Engineer: The target is the hemerythrin-like metal-binding protein from Rhodopseudomonas, in a sequence that may be just one domain of it.

Target sequence: MTIVWKASYEIDNGIVDADHKAIIAGINEIRGLLDQEITSAKLIETIRELRALALAHFGREEQLQELLFFANQETHHLEHVQLIAELDQVIDGLSTIADTLPSAARFRLKGFFHRWILGHILTSDLEMQPYLSGAKSPTEGSEV

Starting binder, 63 residues: MKFKSKEEAIEYYRKRLAKVEKKFPELVEEILEMMSEFYDYPEFFDEFLEDAEEFIRELEAQA

This is the structural model for those sequences.
Amino acid sequence: MTIVWKASYEIDNGIVDADHKAIIAGINEIRGLLDQEITSAKLIETIRELRALALAHFGREEQLQELLFFANQETHHLEHVQLIAELDQVIDGLSTIADTLPSAARFRLKGFFHRWILGHILTSDLEMQPYLSGAKSPTEGSEV
Amino acid sequence: MKFKSKEEAIEYYRKRLAKVEKKFPELVEEILEMMSEFYDYPEFFDEFLEDAEEFIRELEAQA
């Protein structure tokens, strides 16, 4: 079971899209682990890697948003904070499980990771497309 | 999966899950909630449905 990159996800064909592809790959790895019996420790390790990747990406994205005068900068920052907090909550919950994850926990986590990436990549980040597909400062204008 | 609407999909799975609902009421509601959330995103709904069908078979075996 694998999230496949699609043209409809494209934002800049550059650093943002590269980061999003890496995050999708990290989620696909986690979902692959969830398709089998797995220890909570191995899963936590892999989720921490996704967390680090996502945190670095959010930092780069927020710097870009500032340079673009992106109108929704504050809202996106709050969403990034919430997304990281959700990963931390999952890690904390997994830390209370000593051995292999039960099938119900694996099913719930599969849904969680789909929700986690769907709520950001497919909605909020697409708002940047107009700013990056040739959007320029108002004084540069040429072909509106 | 060839549901004509979100309501049709939820009604179909609510009927199927009725026999396990007494033992797993919270899990049944979680399945239906996720189904409602993913229905409008076909690529995610297809993958969700594969996961859900496998998990539902496990619940049915325990009920």

Every structure and every verdict on binding here is computed, not measured. The first candidate carries p.Glu58Arg, near the end of the binder's helix 3. What happens to affinity for the target when it is introduced?

Analyst: Predicted affinity falls, and by a large margin, so the starting design stays as the reference. There, the binder's Glu58 hydrogen-bonds to the target's Ser103. With arginine, the model no longer settles on a dependable placement, so no new contacts can be read. A likely reason is that a larger side chain of opposite charge doesn't suit a spot where a small polar contact was in place.

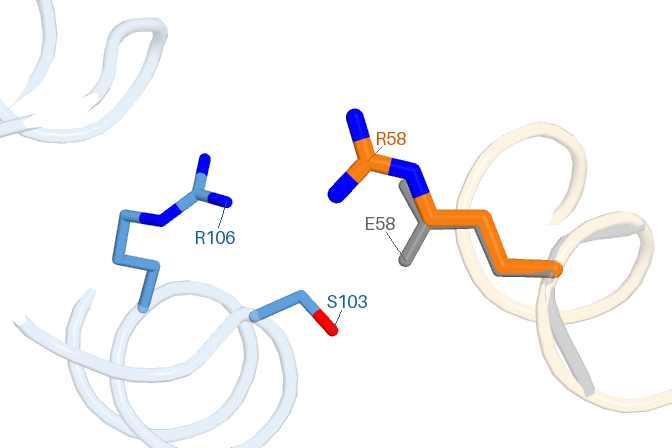
Close-up of p.Glu58Arg laid onto the earlier design's pose, with the old side chain in gray, the new one in orange and the target's Ser103 and Arg106 in blue. Throughout, dashed lines are the polar contacts of just the one model drawn; the text follows the consensus of the predictions, so the two can differ.

Engineer: The next mutation is p.Glu47Arg, in the middle of helix 3. Does it do anything to binding at all?

Analyst: Yes, it is predicted to strengthen it, and this candidate becomes the reference. Glu47 rests against the target's Met1 and His114 and hydrogen-bonds to His114. Arg47 keeps both neighbors but trades that hydrogen bond for one to the backbone of the target's Thr2. The longer side chain probably reaches the target's first residues better.

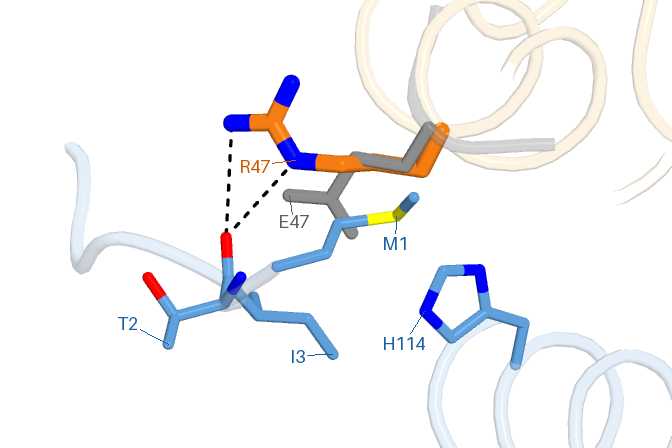
Close-up of p.Glu47Arg with the target's Met1, Thr2, Ile3 and His114.

Engineer: With Arg47 in place, can the p.Phe55Leu variant out-bind the reference? Position 55 is also on helix 3, one turn before Glu58.

Analyst: Yes, by prediction it can, and Leu55 is carried forward together with Arg47. Phe55 sits against the target's Ala104 and Phe107, while Leu55 keeps only Phe107. Arg47 also loses its hydrogen bond to the Thr2 backbone. The contact list gets shorter, so it doesn't explain the gain; perhaps the smaller side chain simply fits with less crowding.

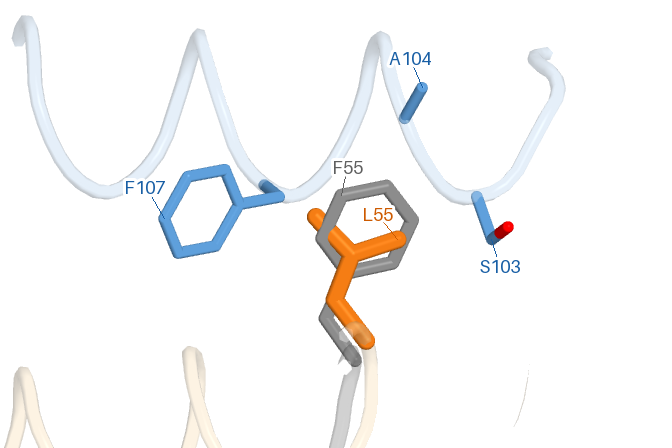
Close-up of p.Phe55Leu with the target's Ser103, Ala104 and Phe107.

Engineer: I'm working through a panel of designs, so the same question for p.Ala52Met, one turn before Leu55: does it make the binder stick better to the target?

Analyst: No, it is predicted to make binding much worse, and the reference doesn't change. Ala52 lies directly against the target's Phe107. Once methionine replaces it, the model gives no placement that can be trusted. The likeliest reason is size: a long side chain needs room that a close-fitting alanine doesn't.

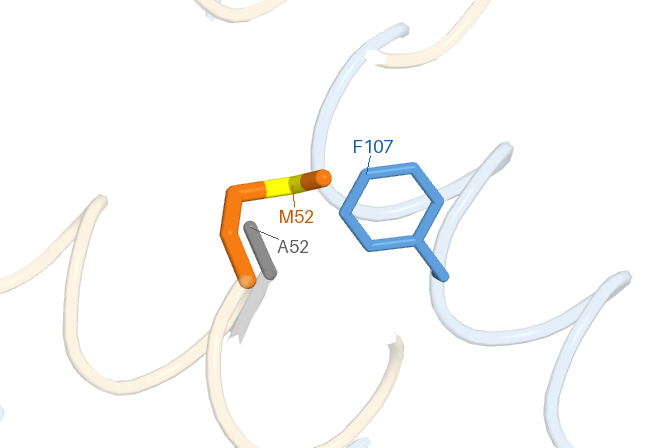
Close-up of p.Ala52Met laid onto the earlier design's pose, with the target's Phe107.

Engineer: Back to position 47, now with p.Arg47Leu. Rank it against the reference: which binds the target more strongly?

Analyst: The variant appears stronger in the predictions and becomes the new reference, carrying Leu47 and Leu55. Arg47 touches the target's Met1 and His114; Leu47 touches those two plus Thr2 and Ile3. Nearby, the binder's Glu50 gains a hydrogen bond to the Met1 backbone and Leu55 gains contact with Ser103, though Met34 lets go of Gly111. A greasy side chain probably suits a patch that includes Met1 and Ile3.

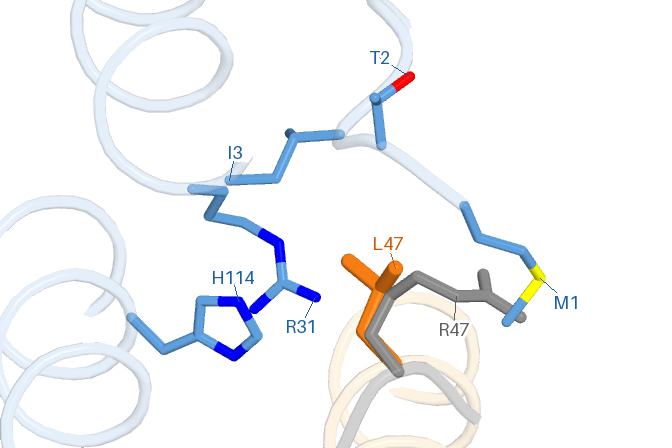
Close-up of p.Arg47Leu with the target's Met1, Thr2, Ile3, Arg31 and His114.

Engineer: Now helix 2, with p.Phe38Leu. Is it likely to strengthen binding?

Analyst: No, it probably weakens it, so Phe38 stays. Phe38 nestles among the target's Gly111, His114, Arg115 and Leu118. Leu38 loses Gly111 and keeps only light contact with the other three. Leucine is smaller and has no aromatic ring, so it probably fills this space less well.

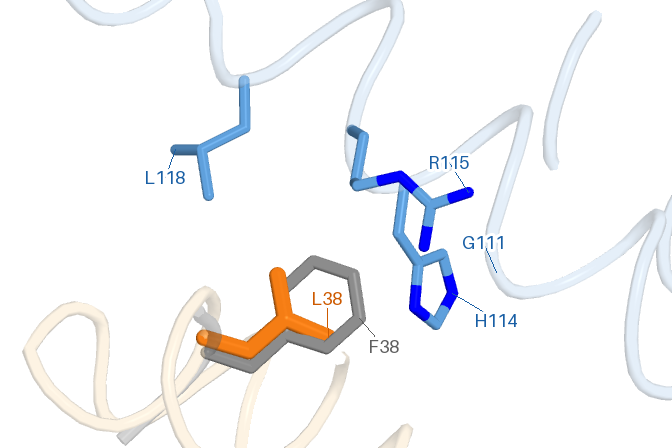
Close-up of p.Phe38Leu with the target's Gly111, His114, Arg115 and Leu118.

Engineer: Another phenylalanine, then, this time on helix 3: p.Phe48Ile. What happens to affinity?

Analyst: It is expected to fall, and the reference stands. Phe48 rests on the target's Phe107, whereas Ile48 touches His114 instead. Around it, Met34 picks up Gly111 while Phe38 loses it. The loss of an aromatic contact with Phe107 may be what costs the candidate.

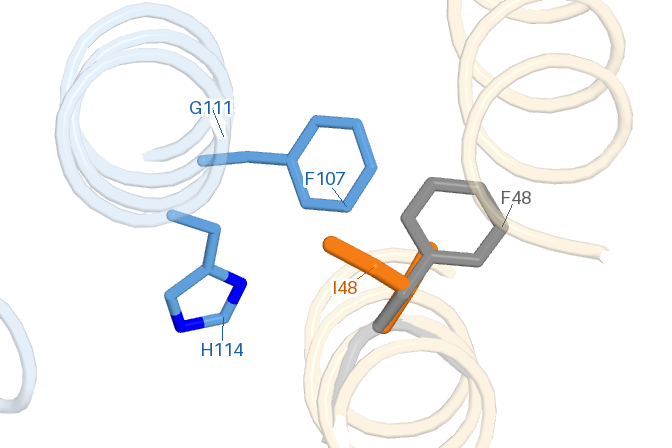
Close-up of p.Phe48Ile with the target's Phe107, Gly111 and His114.

Engineer: What about p.Glu37Thr on helix 2, just before Phe38? Does it do anything to binding?

Analyst: Not really; it is predicted to be neutral, and the reference is kept. Glu37 forms a salt bridge with the target's Arg115, and Thr37 makes only slight contact with it. Met34 gains Gly111, but Glu50 loses its hydrogen bond to the Met1 backbone. The salt bridge apparently contributes little overall, perhaps because it sits in a place where charge is easily replaced by water.

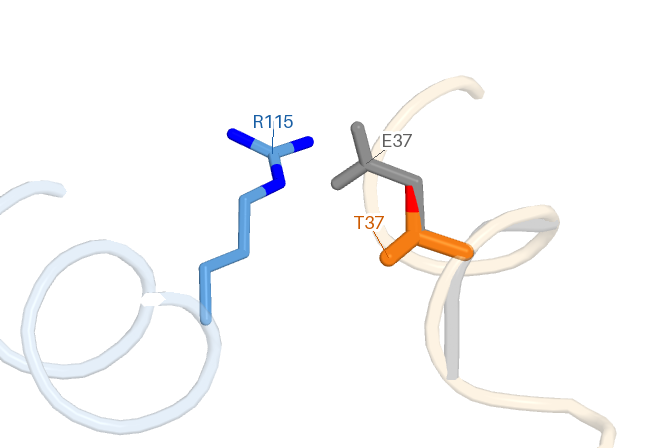
Close-up of p.Glu37Thr with the target's Arg115.

Engineer: Can the p.Met34Asp variant, one turn earlier on helix 2, out-bind the reference?

Analyst: No, it ties in the predictions, so Met34 remains. Met34 lies against the target's Phe107. Asp34 gives that up and forms a salt bridge with Arg115 instead. A greasy contact lost and a charge pairing gained may roughly cancel.

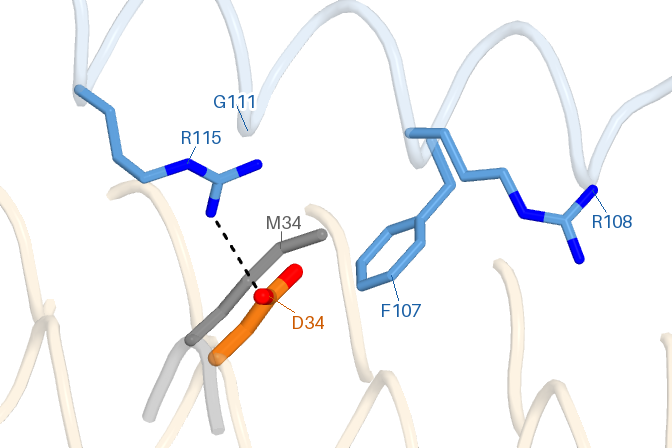
Close-up of p.Met34Asp with the target's Phe107, Arg108, Gly111 and Arg115.

Engineer: The same type of swap on helix 3 is p.Phe44Asp. Does that make the binder stick better?

Analyst: No, the prediction is weaker binding, and Phe44 is retained. Phe44 sits among the target's Ile3, His114, Ile117, Leu118 and Leu122. Asp44 keeps His114 and Leu118 and adds hydrogen bonds to Tyr9 and His114, but loses Ile3, Ile117 and Leu122. Elsewhere, Glu43 gains a hydrogen bond to Ser8, Leu47 reaches Arg31, and Asp51 is no longer close to the like-charged Asp35. Those gains don't make up the difference, probably because a charged side chain is poorly suited to such a greasy pocket.

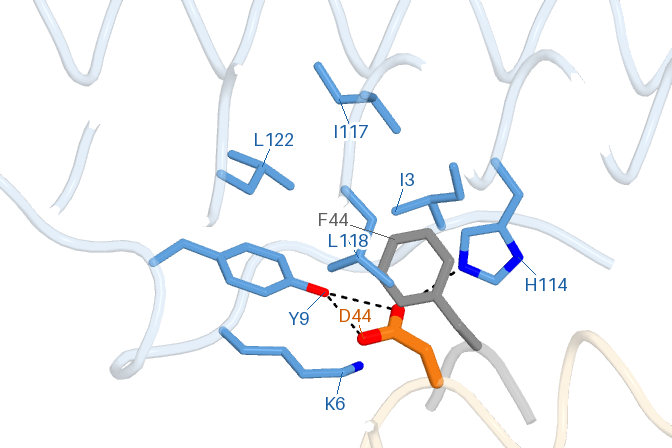
Close-up of p.Phe44Asp with the target's Ile3, Lys6, Tyr9, His114, Ile117, Leu118 and Leu122.

Engineer: Early in helix 2 there is p.Leu27Tyr. Which ranks as the stronger binder, this candidate or the reference?

Analyst: The reference is predicted to bind more strongly. Leu27 rests on the target's Ala104; Tyr27 does too, and adds Arg108. Meanwhile three contacts disappear elsewhere: Phe38 with Gly111, Glu50 with the Met1 backbone, and Leu55 with Ser103. The bulkier ring may shift the binder slightly, at the expense of those contacts.

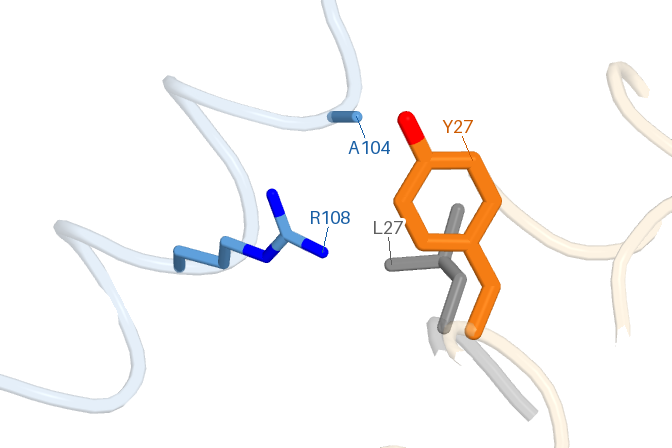
Close-up of p.Leu27Tyr with the target's Ala104 and Arg108.

Engineer: Is p.Tyr41Val, in the loop between helices 2 and 3, likely to strengthen binding?

Analyst: No, it probably weakens it, and Tyr41 stays. Both side chains touch the target's Leu118, so the contacts themselves don't separate the two. Valine is smaller and lacks the ring, so it may cover less of that greasy surface.

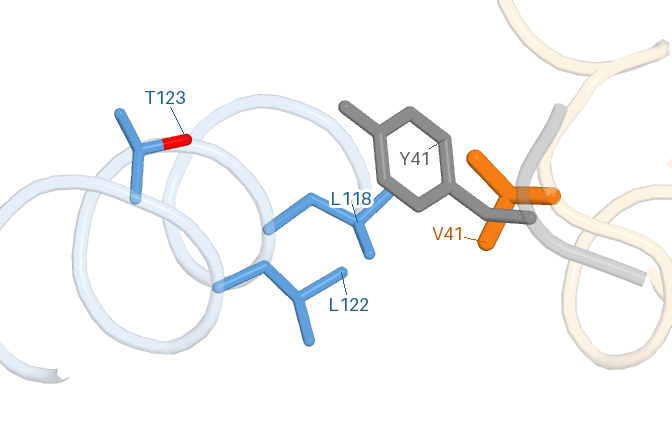
Close-up of p.Tyr41Val with the target's Leu118, Leu122 and Thr123.

Engineer: Position 47 again, with p.Leu47Glu. That restores the starting residue there, but now alongside Leu55. What happens to affinity?

Analyst: It is predicted to drop sharply, and Leu47 is kept. Leu47 covers the target's Met1, Thr2, Ile3 and His114. Glu47 holds on to His114, with a hydrogen bond as well, and forms a salt bridge with Arg31, but gives up the other three. Phe38 also loses Leu118, and Glu50 its hydrogen bond to the Met1 backbone. Even a new salt bridge seems a poor trade for greasy cover here.

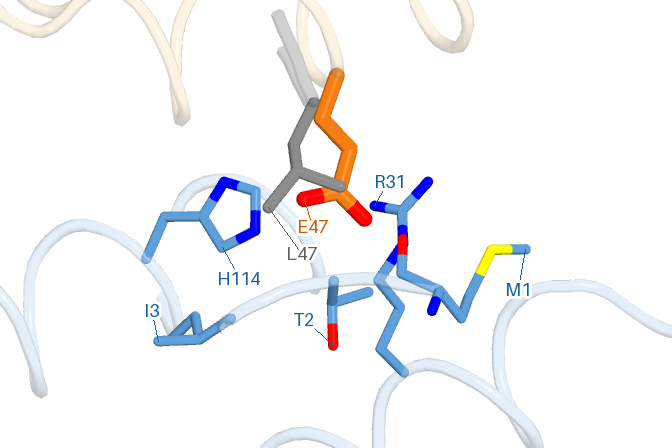
Close-up of p.Leu47Glu with the target's Met1, Thr2, Ile3, Arg31 and His114.

Engineer: Does p.Glu30Pro, within helix 2, do anything to binding?

Analyst: Yes, it is predicted to weaken it, so Glu30 remains. Glu30 lies along the target's Arg108 and forms a salt bridge with it. Pro30 has only a faint contact there, although the backbone of the binder's Glu26 gains a hydrogen bond to Arg108. Losing the charge pairing is a plausible cause, and proline also tends to disturb helices; this candidate can't separate the two.

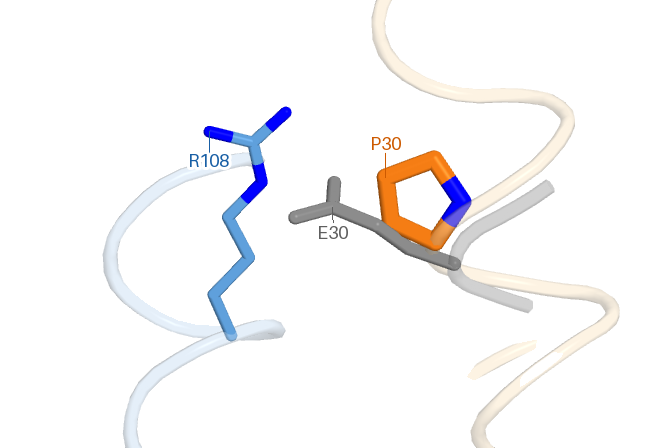
Close-up of p.Glu30Pro with the target's Arg108.

Engineer: Position 34 tolerated aspartate. Can p.Met34Tyr out-bind the reference?

Analyst: No, it falls short in the predictions, and Met34 stays. Tyr34 keeps the target's Phe107, adds Gly111 and Arg115, and hydrogen-bonds to the backbone of Arg108. On contacts alone it looks richer, so they don't explain the result. The bulk of the ring may carry a cost that the list doesn't show.

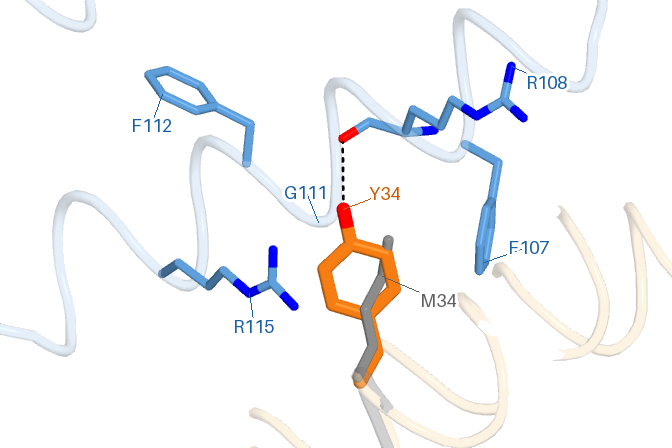
Close-up of p.Met34Tyr with the target's Phe107, Arg108, Gly111, Phe112 and Arg115.

Engineer: And p.Glu37Gln, which removes the charge but keeps the length. Does it improve binding?

Analyst: No, predicted binding stays roughly where it was, so the reference keeps Glu37. The salt bridge with the target's Arg115 becomes a hydrogen bond to the same residue. As with threonine, losing the charge makes little difference, so this spot probably isn't decisive.

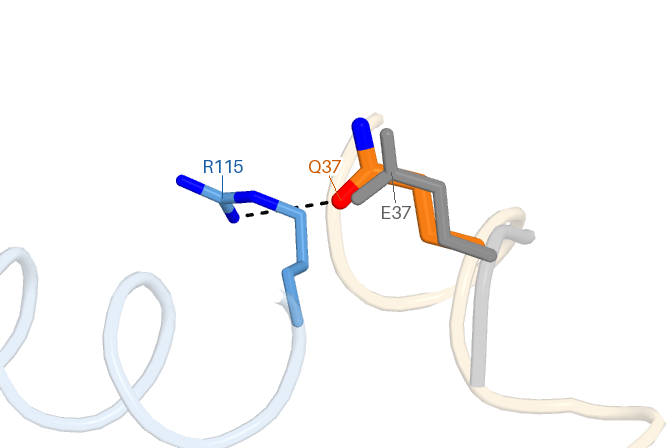
Close-up of p.Glu37Gln with the target's Arg115.

Engineer: Which design comes out on top, then?

Analyst: The one carrying p.Glu47Leu+p.Phe55Leu relative to the start, predicted to bind far better than the starting design.

Best design: MKFKSKEEAIEYYRKRLAKVEKKFPELVEEILEMMSEFYDYPEFFDLFLEDAEELIRELEAQA

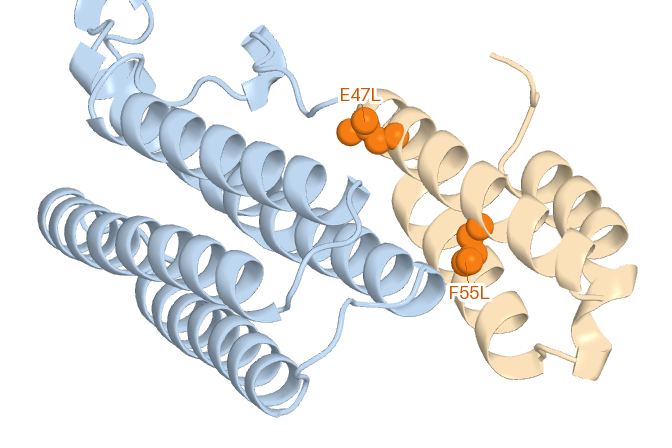
The whole final complex, with the target in pale blue, the binder in pale orange and the side chains that differ from the start as orange spheres.

Engineer: What does this target want from a binder?

Analyst: The predictions favor a greasy core with charges placed around it. Position 47 is the clearest lesson: leucine beats arginine, and glutamate does far worse than leucine, so the surface formed by the target's Met1, Thr2, Ile3 and His114 calls for a greasy side chain. Phe44 and Phe38 should stay large and aromatic as far as the trials show, since aspartate at 44 and leucine at 38 both lose ground. Phe48 is favored over isoleucine, and Tyr41 over valine.

Around the target's Phe107 and Ala104, size matters. Ala52 should stay small, since methionine there is predicted to be very costly; leucine suits position 55 better than phenylalanine, and position 27 better than tyrosine. At position 34, methionine and aspartate come out level while tyrosine does worse, so extra contacts are no guarantee of a gain.

Charge deserves case-by-case judgment. Keep Glu58 near Ser103 rather than arginine, and keep Glu30 opposite Arg108, though the proline result can't show how much the charge itself matters. Glu37 is freer, as threonine and glutamine both match it. Above all, avoid putting acidic side chains into the greasy patches at 44 and 47, even where they find new polar partners.